Side-chain changes in a minibinder against cytidylate kinase

A methionine set among lysines and arginines on a helix of cytidylate kinase marks the site addressed here by two helices of a 94-residue minibinder. All structures and effects described are computed, and none rests on a binding measurement.

Target sequence: MKIAISGKAGTGKSSVAKLLAGKLKYRHYSMGDIQREIAKKKGISIAELGELEKTDPGIDNMIDERQREIGRREGDFVIDSWLSAYFIPDAYRIFLDGNLEERAKRITKTREAESHRTIEEAAASIRQREQTNRKRWMKFYGFDFLDMKNYDLVIDTTGKGLDEVFGIIYKNIKDKKYL

Starting binder sequence: GLTPAELEEELRLIFQRLIDRYIAWENARGQAAYRAAASEEERAAVFEAADEVFEREIPIYRELSADLERSIAAGVDPAEYERRLERRLEALRQ

Predicted complex (target, then binder):
């Protein structure tokens, strides 16, 4: 089956996607994997690709088309990205949500060496980024990634560990007889 | 002269650039309001107000996108399209 995992920053979507793919014996695609593939094809670093994305809409088109291609050519995979539910609408579409403060704590831990931000400042930065992305993606794609009607399963990850979130997903997949 | 494909690309680049500038302007205003807020409740209200603005702007974004597609189909001059879109976005800044 095709499984698309989206979610707010700091909900552990890549960790959940990797664990689920391992359990199902499916290939896992992350946003980072797609970006690294494109950077390798262009002979540049991931950092250079990130700078190029700011000024070259062709990079975004390559990333978008790669997601569409995966959805067209493969039947058994887990993909985690912000917009996989839009590009692969026939996937089983999962959204991971969570409390802003908990998500900010997780992100602040991962970025401690790069920032002296408080948890409050990190939370504000996350909300600002979410609002900006929501506007941009609605404008570019007509897709509101925060409209829960776009997803088949929405999970609040607040107070839940990786194994519990995985267990909820796995149960829902088995109940729908995708396995 | 520009081919139809080159004209379409130029109009889409103008649209992307001007819309991204407008979003950056909105974000700077939201950041200023957030910094001026005296409490956690007031800071939360800044984000709620921004969400309300977004919901109100959905039909406007749809209209601007439809205008881009009409402009491409009609072969509108890029300089004229840019001036028109700038005027519309400036009106929204009020």
């Amino acid at each position: 089956m095709k499984i698309a995992i989206s979610g707010k920053a700091g909900t552990g979507k890549s960790s959940v996607a990797k664990l689920l793919a391992g359990k199902l014996k499916y290939r896992h695609y992350s946003m980072g994997d797609i970006q690294r593939e494109i950077a390798k094809k262009k002979g540049i670093s991931i950092a250079e690709l990130g700078e190029l994305e700011k000024t070259d809409p062709g990079i975004d088109n390559m990333i978008d088309e790669r997601q569409r291609e995966i959805g067209r050519r493969e039947g058994d995979f887990v993909i985690d990205s912000w917009l996989s539910a839009y590009f692969i609408p026939d996937a089983y579409r999962i959204f991971l949500d969570g409390n802003l403060e908990e998500r900010a704590k997780r992100i602040t831990k991962t970025r401690e060496a790069e920032s002296h931000r408080t948890i409050e400042e990190a939370a504000a930065s996350i909300r600002q980024r979410e609002q900006t992305n929501r506007k941009r993606w609605m404008k570019f794609y007509g897709f509101d990634f925060l409209d829960m009607k776009n997803y088949d399963l929405v999970i609040d990850t607040t107070g839940k560990g990786l194994d519990e979130v995985f267990g909820i997903i796995y149960k829902n997949i088995k109940d729908k007889k995708y396995l | 002269g520009l081919t139809p494909a080159e004209l379409e690309e130029e109009l889409r680049l103008i649209f992307q650039r001007l819309i991204d500038r407008y979003i950056a302007w909105e974000n700077a205003r939201g950041q200023a309001a957030y910094r001026a807020a005296a409490s956690e409740e007031e800071r939360a209200a800044v984000f709620e107000a921004a969400d309300e603005v977004f919901e109100r702007e959905i039909p406007i974004y749809r209209e601007l996108s439809a205008d881009l597609e009409r402009s491409i189909a009609a072969g509108v001059d890029p300089a004229e399209y840019e001036r028109r879109l700038e005027r519309r976005l400036e009106a929204l800044r009020q």

Each variant is made from the baseline, the best design so far, and is compared with it.

The first variant combines Q16W and I19W on binder helix 1, and it scores far below the starting design. Binder Gln16 and Ile19 originally rest against target Phe140 and Lys139, respectively. With the tryptophans, no reliable pose emerges. Crowding is a plausible cause, although neither change is tested alone.

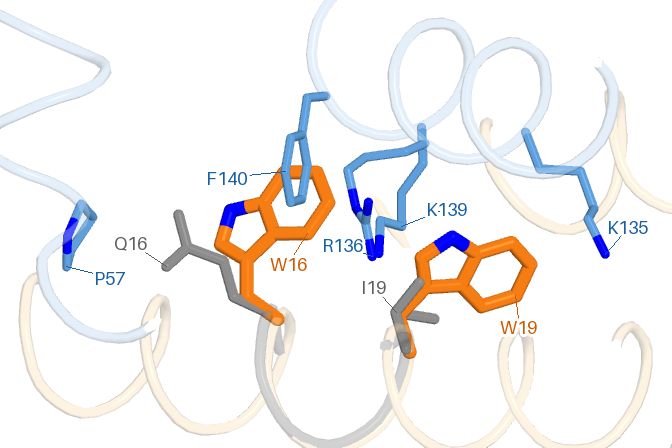
Q16W and I19W laid onto the earlier pose near target Pro57, Lys139 and Phe140, with old side chains gray, new ones orange and target residues blue. Throughout, dashed lines are the polar contacts of just the one model drawn; the discussion ignores those that don't recur across predictions.

F47W, on helix 2, is predicted to diminish binding greatly. Binder Phe47 lies against target Ala124, Arg127 and Gln131, whereas the tryptophan variant cannot be placed with confidence. The larger indole may not fit a surface that accommodates a phenyl ring.

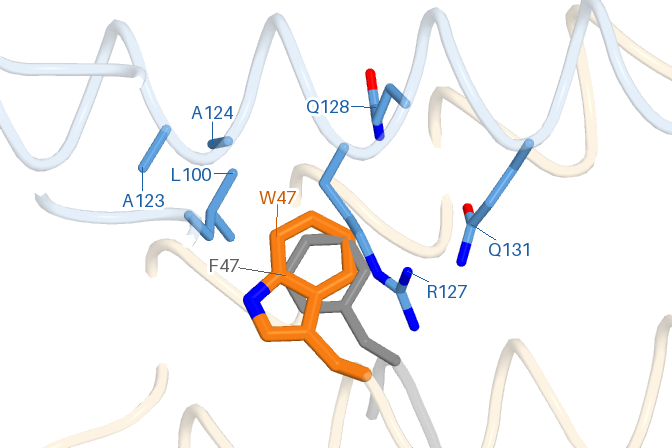
F47W with target Ala124, Arg127, Gln128 and Gln131.

Pairing L13V with A50Y gives a variant that ranks far lower. In the baseline, binder Leu13 meets target Pro57, and binder Ala50 only grazes target Gln131. The new pose is uncertain, so the loss could reflect valine's shorter reach, tyrosine's bulk, or both.

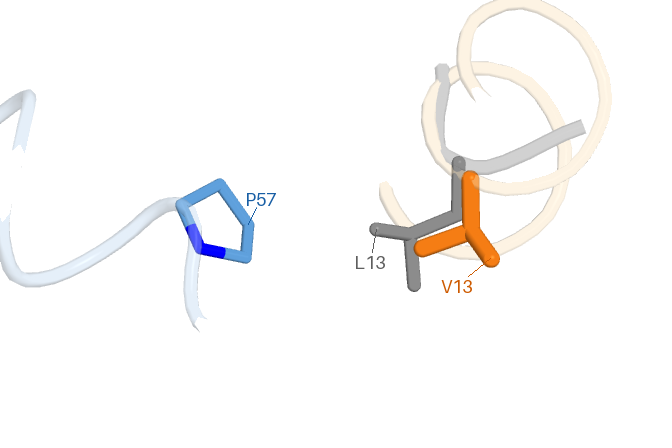
L13V laid onto the earlier pose beside target Pro57.

With F54V, predicted affinity decreases. The binder's Phe54 ring, on helix 2, lies across target Arg134, Lys135 and Met138. Valine probably covers too little of the methionine and the hydrocarbon stems of its neighbours, though there is no dependable pose to confirm this.

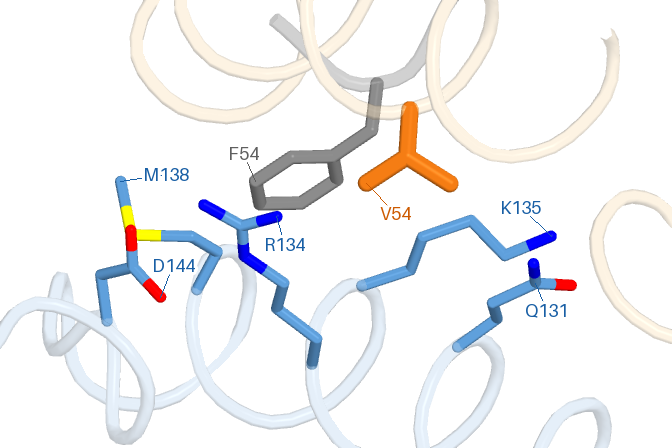
F54V with target Arg134, Lys135 and Met138.

S65R, farther along helix 2, is predicted to boost binding greatly. Binder Ser65 has no lasting contact with the target, but arginine hydrogen-bonds to the backbone of target Met138 and leans against Lys139 and Tyr141. Its length apparently carries a donor to the end of the target helix, where backbone carbonyls tend to be free. This variant becomes the baseline.

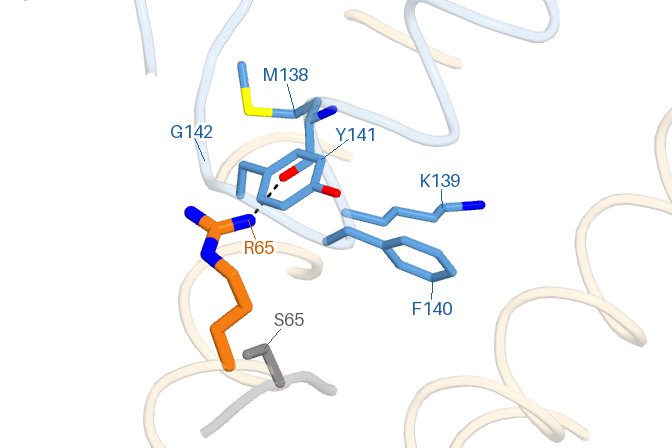
S65R with target Met138, Lys139 and Tyr141.

Y61F, a turn away on the same helix, is superior by the score and is also carried forward. Binder Tyr61 touches target Met138 and Lys139, while phenylalanine keeps only the lysine contact. That lysine gains a salt bridge from binder Glu57 and a hydrogen bond to its backbone from binder Arg65. Removing the hydroxyl may let these groups settle around it, outweighing losses elsewhere, such as the salt bridge from binder Arg43 to target Glu120.

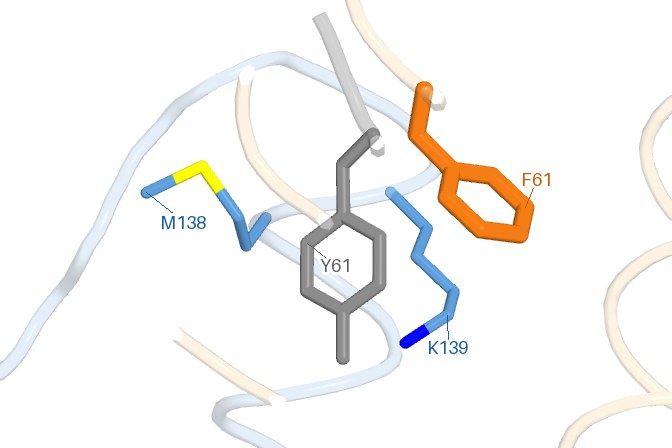
Y61F with target Met138 and Lys139.

R65S, which restores serine in the presence of binder Phe61, ranks lower. This time serine does meet the target, touching Tyr141 and hydrogen-bonding to the backbone of Tyr141 and Gly142. These bonds seem a poor exchange for those arginine makes to the backbone of target Met138 and Lys139.

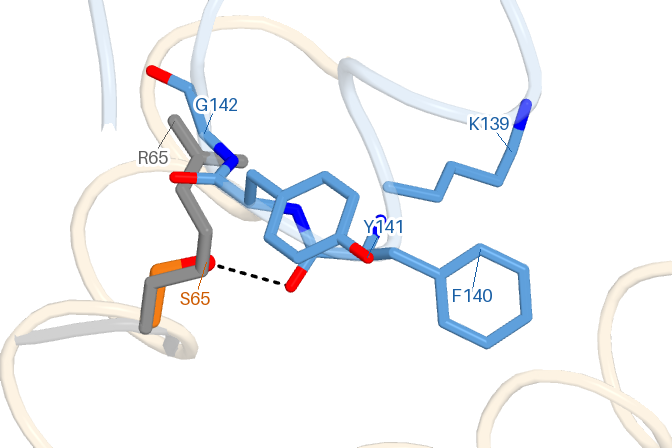
R65S, with the old binder laid onto the new pose, near target Lys139, Tyr141 and Gly142.

At the same position, R65P scores far below the baseline. Proline sits against target Phe140 and Tyr141, but it cannot donate the hydrogen bonds that arginine supplies. It also tends to distort helices, which may explain why it costs more than serine.

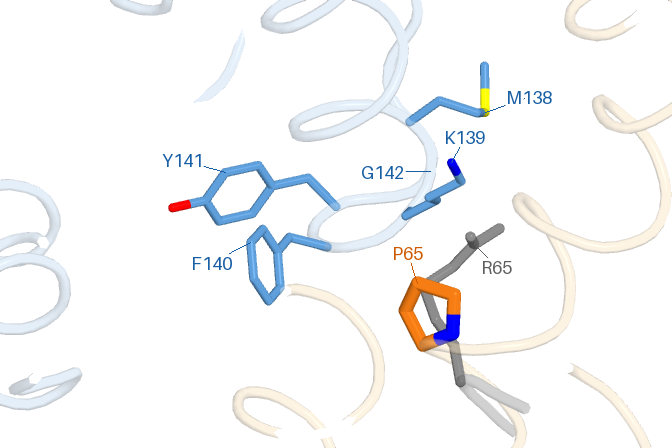
R65P with target Met138, Lys139, Phe140 and Tyr141.

When I23E and R65D are made together, predicted affinity decreases sharply. Binder Ile23, on helix 1, nestles against target Lys135, Arg136 and Lys139. Glutamate forms a salt bridge with Arg136 but leaves the lysines. Binder Asp65 stays beside target Tyr141 and hydrogen-bonds to target Tyr86, giving up arginine's backbone bonds. Adding acids to face a basic surface does not appear to repay the lost contacts, though the share of each change is unknown.

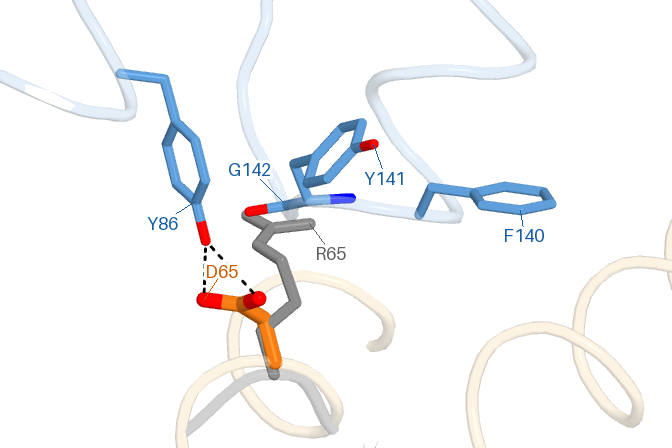
R65D, with the old binder laid onto the new pose, near target Tyr86 and Tyr141.

The charge reversal D20R scores about level with the baseline and is not kept. Binder Asp20 forms a salt bridge with target Arg136 and touches Phe140. With arginine the pose shifts, and the new side chain pairs with target Asp60, bonds to the backbone of target Glu53 and Lys54, and lies against Pro57 and Phe140. These gains may be offset by its nearness to the positive Arg136 and by the lost bridge from binder Glu26 to target Lys135.

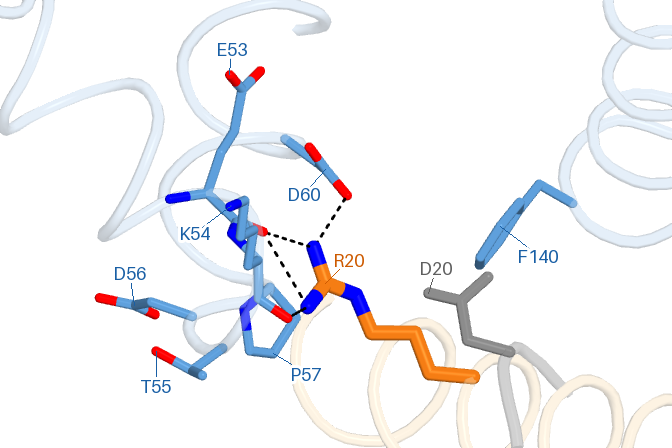
D20R with target Glu53, Lys54, Pro57, Asp60 and Phe140.

The variant carrying I19V and A44E ranks higher and becomes the baseline. Binder Val19 retains isoleucine's contacts with target Lys139 and Phe140. On helix 2, where Ala44 has no consistent partner, Glu44 forms a salt bridge with target Arg127, and nearby binder Phe47 gains contacts with target Ala124, Gln128 and Gln131. The new charge pair is an attractive explanation, but the two changes are not separated.

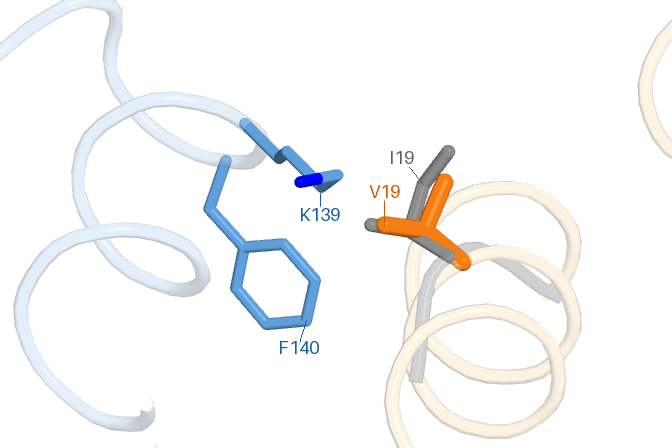
I19V with target Lys139 and Phe140.

D20Y together with N27Q is far inferior by the score. Binder Tyr20 reaches target Pro57 and the backbone of target Lys54, but it forfeits the salt bridge to Arg136. Binder Asn27 hydrogen-bonds to target Thr132 and Lys135, whereas the longer glutamine merely brushes Thr132. Either loss could loosen the hold of helix 1.

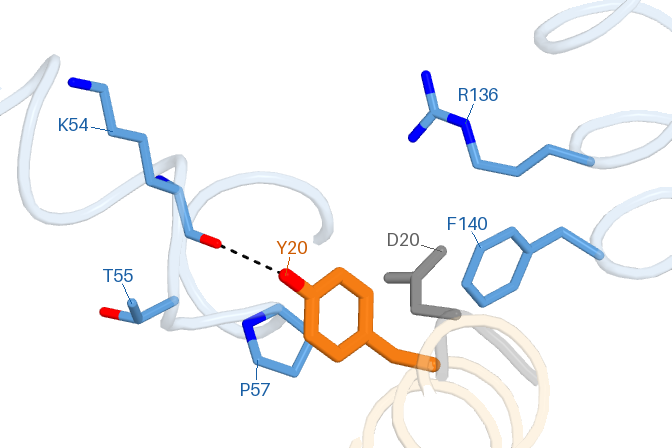
D20Y with target Lys54, Pro57, Arg136 and Phe140.

Q16R leaves predicted affinity essentially unchanged, so glutamine stays. Binder Gln16 contacts target Pro57 and Phe140 and hydrogen-bonds to target Asn61. Arginine keeps these partners, adding salt bridges to target Asp60 and Asp64 and a hydrogen bond to Tyr141. Repulsion from nearby target Arg136, along with the cost of stripping water from charged groups, may cancel the benefit.

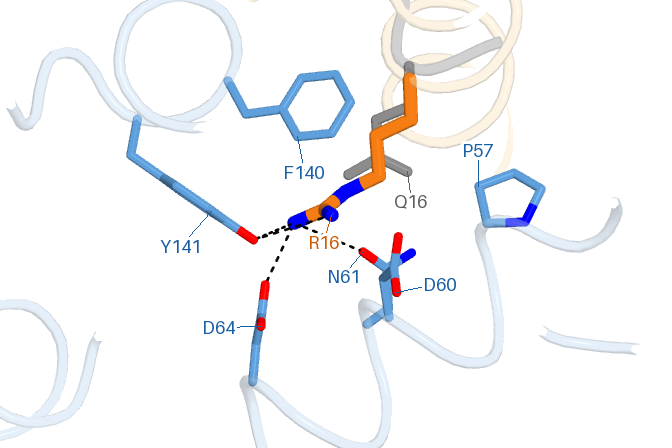
Q16R with target Pro57, Asp60, Asn61, Asp64, Phe140 and Tyr141.

Combining L13I with F47V is predicted to diminish binding. Binder Ile13 keeps leucine's contact with target Pro57 and extends it to target Gly58 and Asn61. Binder Val47, however, loses the ring's footing on target Ala124, Arg127, Gln128 and Gln131. That loss is the likelier cause, although binder Gln16 also parts from target Pro57 and Asn61, and neither change is isolated.

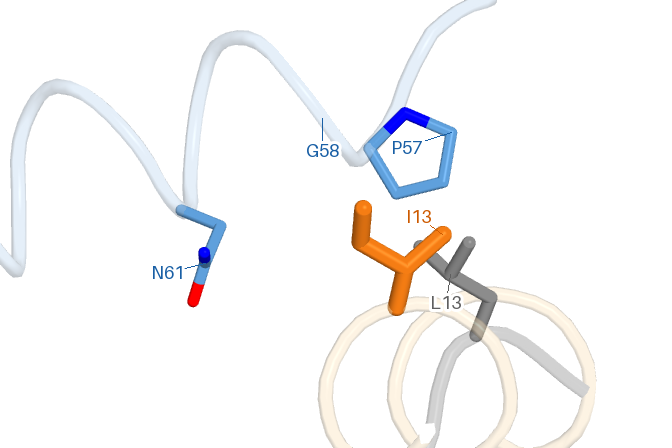
L13I with target Pro57, Gly58 and Asn61.

V19A with F47H ranks far lower than the baseline. Binder Ala19 still touches target Phe140 but no longer meets Lys139, and binder His47 holds none of phenylalanine's contacts. A smaller side chain on one helix and a more polar ring on the other probably leave less nonpolar surface buried.

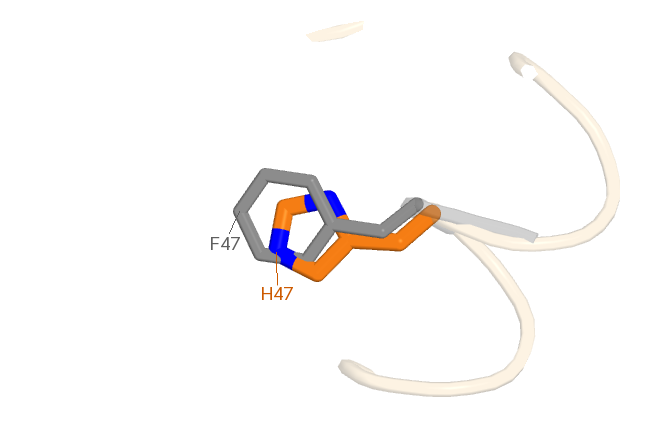
F47H, with the old binder laid onto the new pose and no target residue near enough to be drawn.

The best design overall carries I19V, A44E, Y61F and S65R. It scores far above the start, and its interface is predicted with confidence.

Final binder sequence: GLTPAELEEELRLIFQRLVDRYIAWENARGQAAYRAAASEEEREAVFEAADEVFEREIPIFRELRADLERSIAAGVDPAEYERRLERRLEALRQ

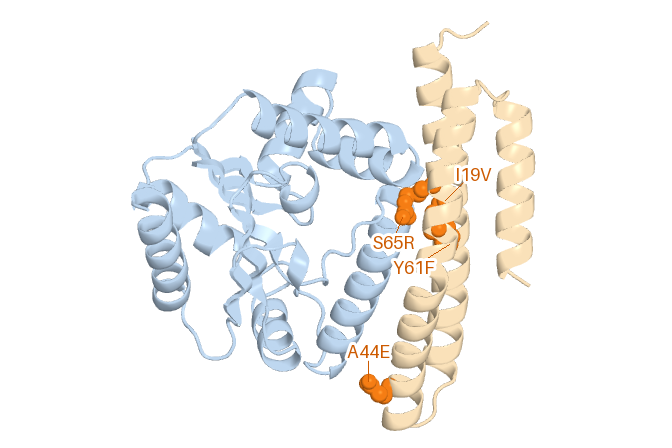
The whole final complex, with the target pale blue, the binder pale orange and the side chains that differ from the start as orange spheres.

Against this target, the predictions favor a binder that covers the helix from Ala124 to Tyr141 with well-fitted nonpolar side chains and places polar partners around them. On binder helix 2, this means phenylalanine at 47 against target Ala124 and Arg127, at 54 against target Met138, and at 61 against target Lys139. Arginine at binder position 65, which reaches the backbone at the end of the target helix, gives the largest predicted gain.

On helix 1, the favored design has medium-sized aliphatic residues at 13, 19 and 23, with glutamine at 16 and asparagine at 27 for hydrogen bonding. Across both helices, acids sit where they meet a positive charge: binder Asp20 with target Arg136, binder Glu26 with target Lys135 and Lys139, binder Glu44 with target Arg127, and binder Glu57 with target Lys139.

The predictions disfavor tryptophan at binder position 47, valine at 54, and serine or proline at 65. Paired changes also argue, less directly, against tryptophan at 16 or 19, alanine at 19, valine or histidine at 47, acids at 23 or 65, and replacing Asp20 and Asn27 together. Arginine at 16 or 20 finds new partners but brings no predicted advantage.